Researcher: How does a nanobody grip a largely helical patch that offers mostly nonpolar side chains and few charges to pair with? The target is a cyclase from Nocardia.

Target sequence: MTTIVHIDDTVRDYDTWKPAFDGLEQYFAEAGARNCRVARFTHNPNRVLVELDFGTVAEAEAFRDGLRKLIDLPATQILLVSHEVSILELVDDRRLTVRASS

Starting nanobody: EVQLVESGGGVVQPGGSLRLSCAASGFTISRFFLYWYRQAAGIERELIASILRNGVAIYVDSVKGRFTISRDNSENTMYLQMNSLRAEDTGLYYCTALDIDLAGIDPDSRMYWGQGTLVTVSS

Modeller: Such a surface generally calls for a close fit that shuts out water. All structures and outcomes here are computed rather than measured, so real binding may differ. Numbering runs sequentially along each chain, with no antibody scheme. Initially, CDR2 lies against target P19, A20, G23, I78 and L79, while CDR1 and CDR3 both meet target Y27 and L70. Each variant is compared with its parent, the best design so far.

Researcher: Does the S50K/D101R variant bind more tightly or more loosely?

Modeller: More loosely, by prediction. Binder S50 only grazes target A75, as binder D101 does target G66. Long, positive side chains may fit poorly there, but the variant cannot be placed reliably.

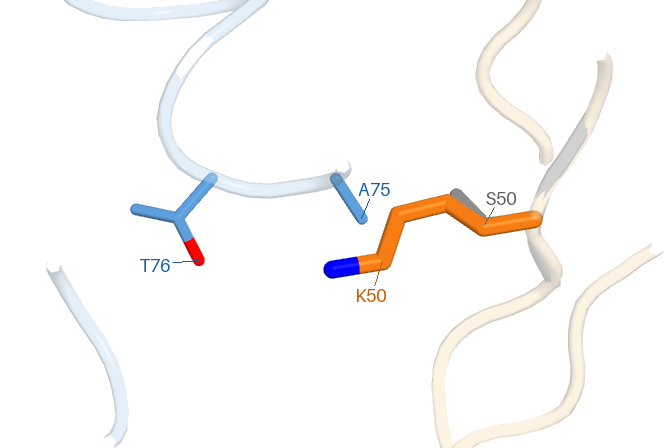
S50K overlaid on the parent's pose near target A75 and T76, with the old side chain gray, the new orange and target residues blue. Here and below, any dashes link polar atoms that lie close in one sampled model; a bond that most other predictions lack is treated as absent in the text.

Researcher: Could F33L/I58L/I100P give a tighter hold?

Modeller: No, a looser one is expected, with no clear binding geometry. In the parent, F33 meets target L24, Y27 and L70; I58 meets target I78 and L79; and I100 meets target K69 and L70. Reshaping all three may spoil that nonpolar fit.

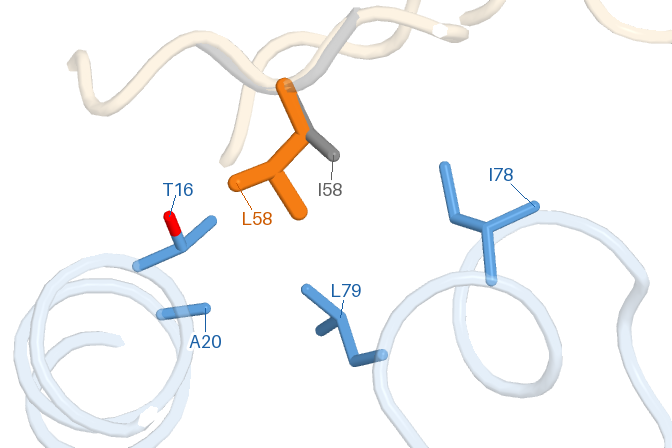
I58L overlaid on the parent's pose near target I78 and L79.

Researcher: Would F33Y/I100V/P107A compromise the hold?

Modeller: Unlikely; the modelled hold tightens, and this becomes the parent. The binder shifts, with Y33 trading the old phenylalanine contacts for target L73, which the smaller V100 just brushes. Target K69 now meets binder L102, lightly touches binder A107 and hydrogen-bonds with the binder's G104 backbone. That bond may help, though no single substitution can take credit.

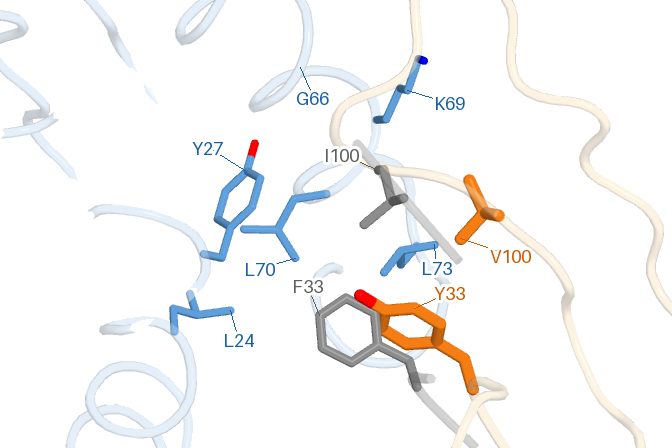
F33Y/I100V near target Y27, K69, L70 and L73.

Researcher: After Y35L/S50T/Y59E/A107G, does binding go down?

Modeller: Yes, predicted binding falls sharply, leaving the placement uncertain. Binder Y35 rests against target P74 and A75 in the parent, while the other three make only marginal contact. Aromatic rings stack well on proline, so losing this one may be costly.

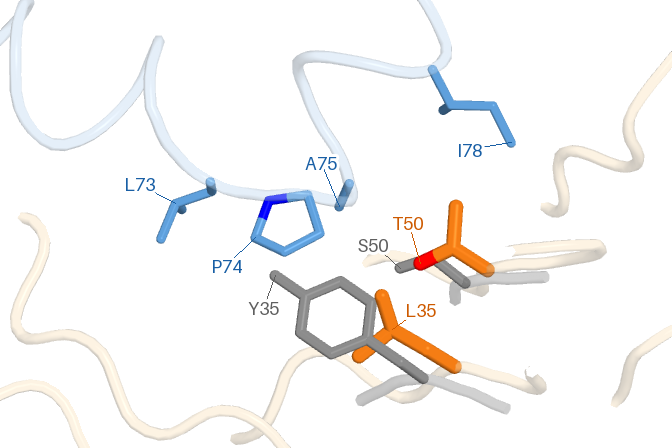
Y35L/S50T near target P74 and A75.

Researcher: Is S50I/A57L/L98I tighter or looser than the parent?

Modeller: Looser, as computed. Binder I50 gains contact with target A75 and I78, and binder positions 57 and 98 stay peripheral. However, target K69 loses both binder L102 and the G104 hydrogen bond, which may outweigh the added nonpolar contact.

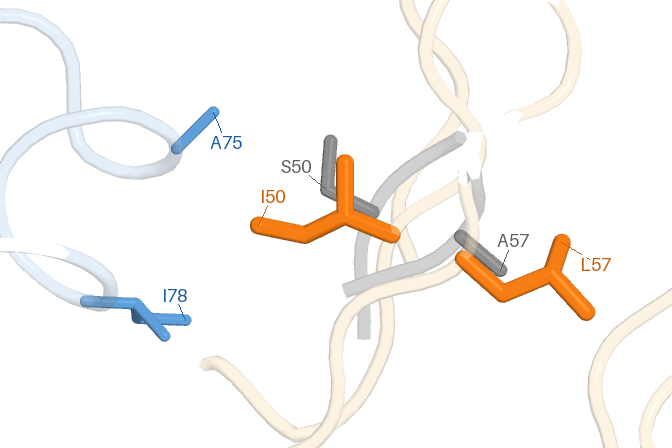
S50I/A57L near target A75 and I78.

Researcher: Could Y35V/S50R/I105V strengthen the grip?

Modeller: No, the predicted grip is far weaker, with no dependable arrangement. Valine removes the binder's ring from target P74, and arginine may crowd target A75 with a charged group. Binder I105 only skims target K69 in the parent.

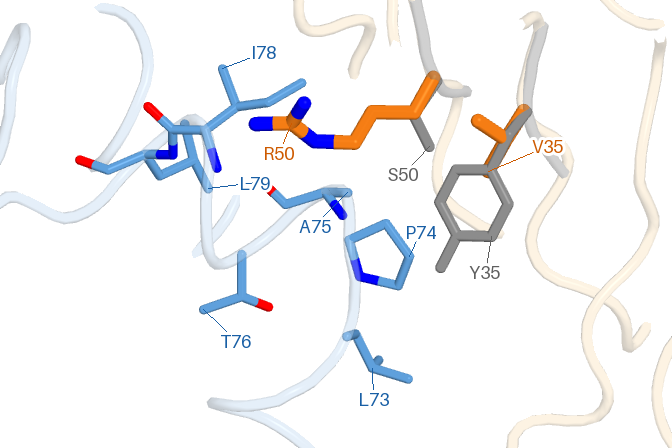
Y35V/S50R overlaid on the parent's pose near target P74, A75 and I78.

Researcher: Would Y33R/L98S/L102Y weaken the hold?

Modeller: Yes, severely in the prediction, and its contacts are unresolved. The parent's Y33 and, faintly, L98 touch target L73, while its L102 nestles among target Y27, K69 and L70. Added charge, polarity or bulk could all disturb these greasy contacts.

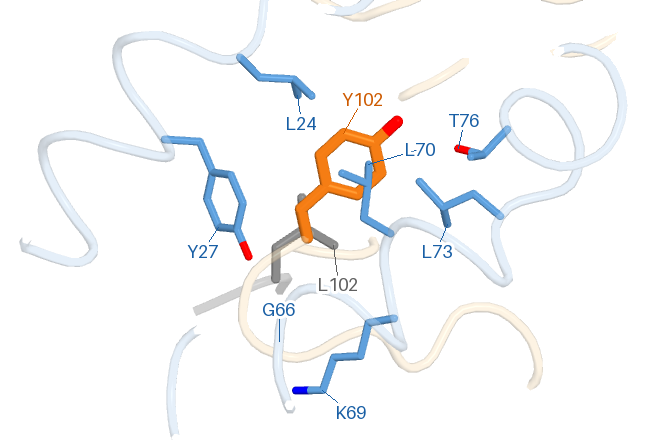
L102Y overlaid on the parent's pose near target Y27, K69 and L70.

Researcher: Does binding drop with L52T/A107S?

Modeller: Yes, it is expected to drop. Binder T52 retains target A20, and S107 adds a backbone hydrogen bond with target K69. But the binder moves, separating its Y33, Y35 and L102 from target L73, P74 and K69, respectively. The new bond apparently does not compensate.

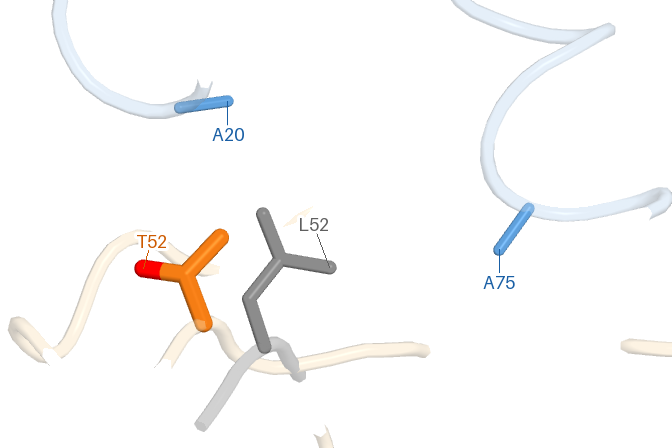
L52T near target A20 and A75.

Researcher: Which way does V56A/V100I/G104V/D106S move binding?

Modeller: Toward much weaker predicted binding, without a trustworthy placement. Binder V56 covers target P19 and A20 in the parent, and alanine offers less surface. Replacing the binder's flexible G104 may also distort the backbone that bonds with target K69.

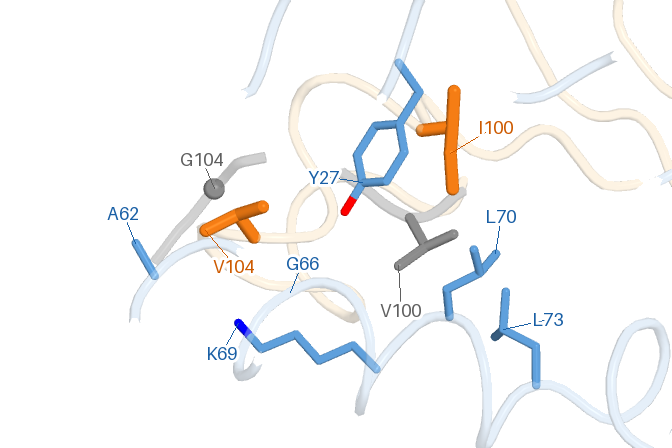
G104V/V100I near target G66, K69 and L73.

Researcher: Could Y33F/L52Y/I58L tighten the hold?

Modeller: No, the computed hold is much looser. In a shifted pose, binder F33 regains its original contacts, Y52 spreads to target G23 and L24, and binder R53 forms a salt bridge with target E30. Yet binder L58 leaves target I78 and L79, and binder Y35 leaves target P74. That stretch of the target seems to matter more than the gains.

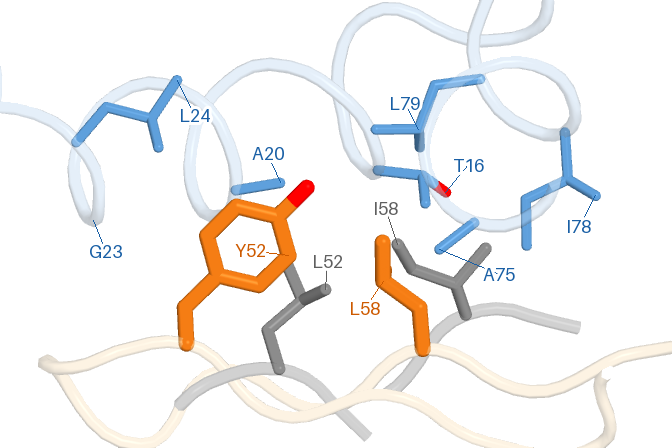
I58L/L52Y near target A20, L24, I78 and L79.

Researcher: Would Y35F/L102G/G104V undermine binding?

Modeller: Yes, modelled binding suffers greatly, and no clear pose emerges. Glycine removes the binder side chain lying among target Y27, K69 and L70. That is a plausible cause, but the lost hydroxyl at binder 35 or the stiffer backbone at 104 could contribute.

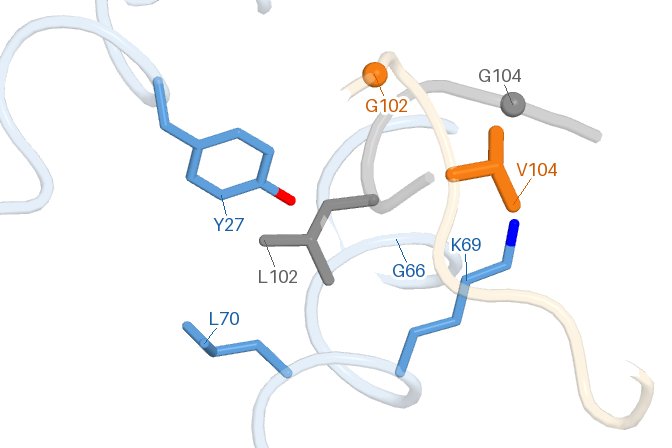
L102G/G104V overlaid on the parent's pose near target Y27, K69 and L70.

Researcher: After L98E/A103L, does binding fall?

Modeller: No, predicted binding rises, and both substitutions carry forward. Binder A103 has no consistent partner, whereas leucine reaches target Y27, E30 and A31. Binder V100 also gains target K69, while E98 remains at the fringe of target L73 and P74. The longer side chain at 103 plausibly buries more surface, though its effect is not isolated.

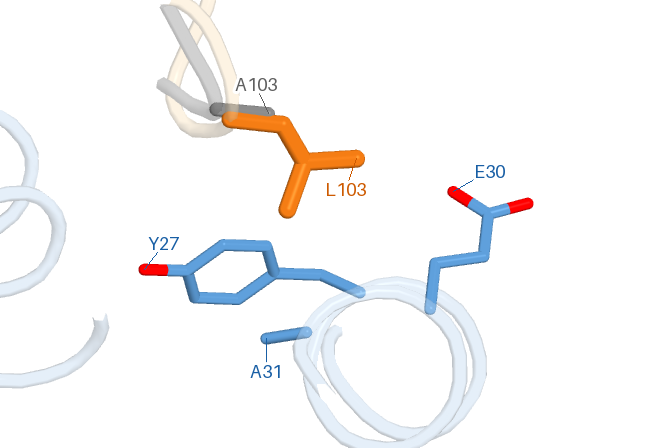
A103L near target Y27, E30 and A31.

Researcher: Does Y33N/V100I/L103A/S109D bind more tightly or more loosely?

Modeller: Far more loosely, by prediction. Binder N33 loses target L73, A103 keeps only target A31, and D109 finds no partner. The binder repositions, bringing its I100 against target Y27 and L70 but pulling its Y35 off target P74. Shrinking two contacting side chains may unseat it.

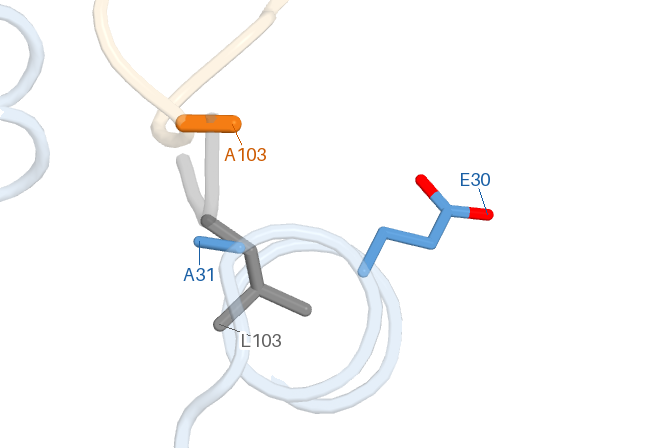
L103A near target E30 and A31, with the parent overlaid on the new pose.

Researcher: Could L52I/E98Y improve the grip?

Modeller: No, a far looser grip is expected, with the geometry in doubt. The parent's L52 touches target A20, and its E98 skirts target L73 and P74. Branching nearer the backbone or adding a large ring might not fit there.

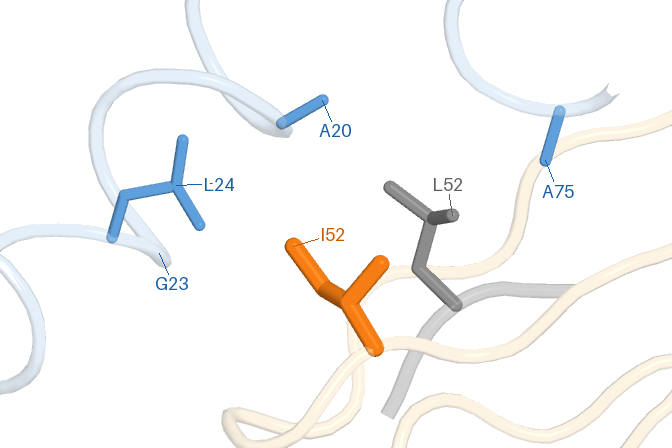
L52I near target A20, G23 and L24.

Researcher: Would L52Y/I58F/L102V compromise the hold?

Modeller: Yes, the predicted loss is large, and the binder has no reliable position. The new rings may crowd target A20, I78 and L79, while valine may fall short of leucine's reach to target Y27 and L70.

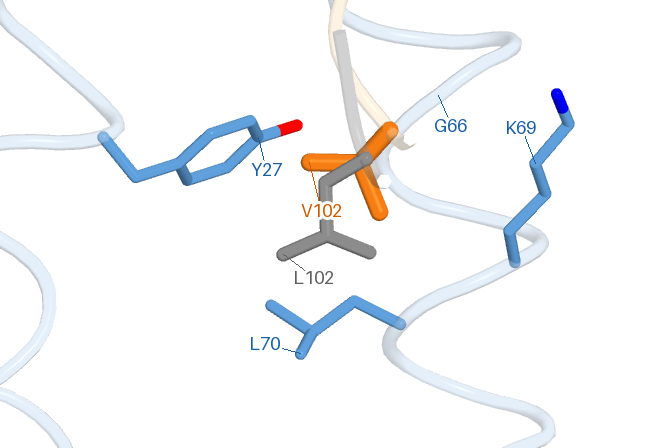
L102V near target Y27, K69 and L70.

Researcher: Does binding decline with N54M/V100Q/M111L?

Modeller: Yes, as modelled. Methionine keeps contact with target G23 but cannot reproduce binder N54's hydrogen bond to the target's P19 backbone. Target K69 loses binder residue 100 and the G104 bond, and binder L111 makes no lasting contact. The missing hydrogen bonds may explain the decline.

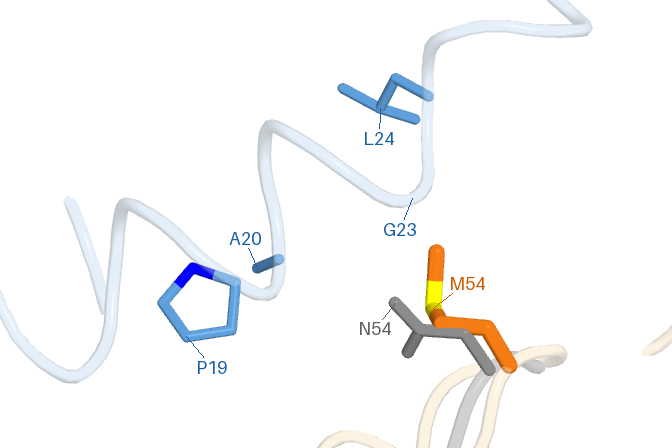
N54M near target P19 and G23.

Researcher: Is L52T/R53P/I105T/S109P tighter or looser?

Modeller: Tighter in the prediction, so it becomes the parent. Neither proline holds the target, and the threonines only brush target A20 and K69, but binder Y33 and I58 both gain target A75. Proline restricts the backbone, so the benefit may come indirectly from loop shape.

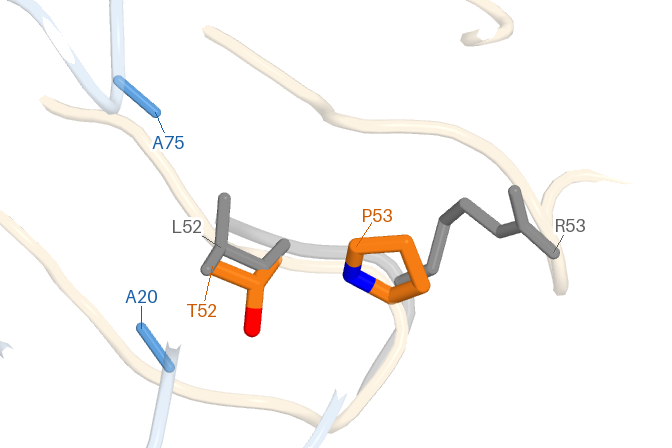
L52T/R53P near target A20 and A75.

Researcher: Could F32L/M111R give a firmer hold?

Modeller: No, the computed hold stays similar, and the parent is kept. Binder position 32 remains off the interface, and R111 only grazes target P74, consistent with little change.

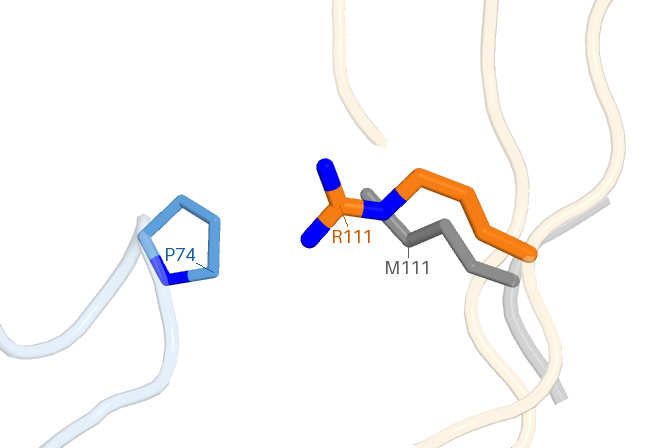
M111R near target P74.

Researcher: Would F32L/E98L/G104D loosen the hold?

Modeller: Yes, it is predicted to loosen. Binder L98 still meets target L73, D104 keeps the backbone bond with target K69, and L32 stays clear. Binder Y33 loses target A75, but binder T105 and A107 gain target D65 and K69, respectively. These contacts do not clearly explain the result.

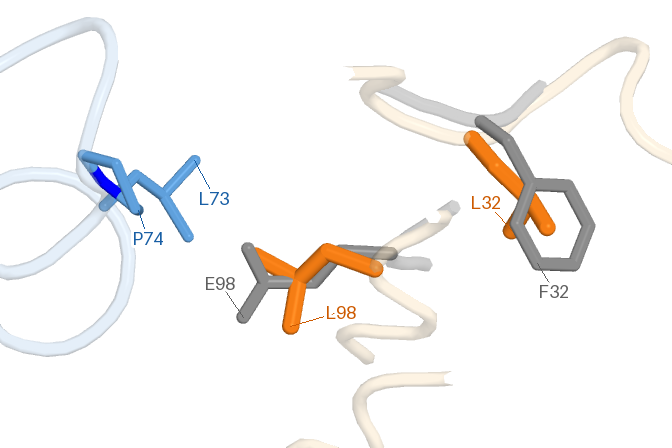
E98L/F32L with target L73 and P74.

Researcher: Which design is best overall?

Modeller: The one combining F33Y/I100V/P107A, L98E/A103L and L52T/R53P/I105T/S109P. It is predicted to bind far better than the start, with moderate confidence in its interface.

Final sequence: EVQLVESGGGVVQPGGSLRLSCAASGFTISRFYLYWYRQAAGIERELIASITPNGVAIYVDSVKGRFTISRDNSENTMYLQMNSLRAEDTGLYYCTAEDVDLLGTDADPRMYWGQGTLVTVSS

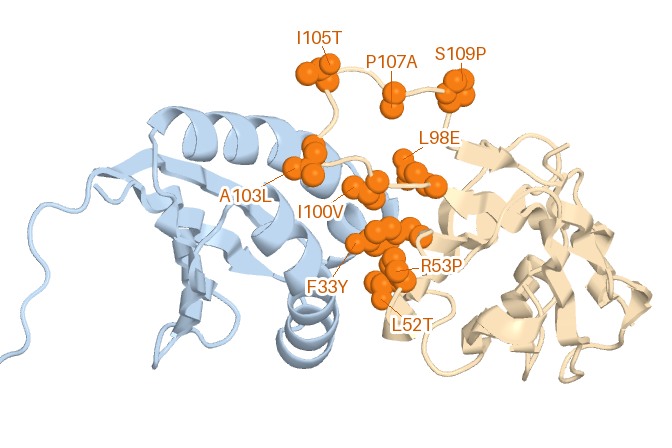
The final complex, with the target pale blue, the binder pale orange and side chains that differ from the start as orange spheres.

Researcher: What does this target want from a binder?

Modeller: The predictions favor close coverage of target L73, P74, A75, I78 and L79 by binder tyrosines at 33 and 35 and aliphatic L47, I58 and V60, with a small serine at 50. In CDR3, they favor leucine at 102 against target Y27, K69 and L70, and leucine at 103 against target E30 and A31. Hydrogen bonds complete the fit, from binder N54 to the target's P19 backbone and from the binder's backbone at 101 and 104 to target K69.

They disfavor replacing binder Y35, I58, L102 or G104, enlarging S50, or giving up the ring at 33, and new contacts seldom make up for displaced ones. Because every variant combines substitutions, these preferences remain inferences about individual positions.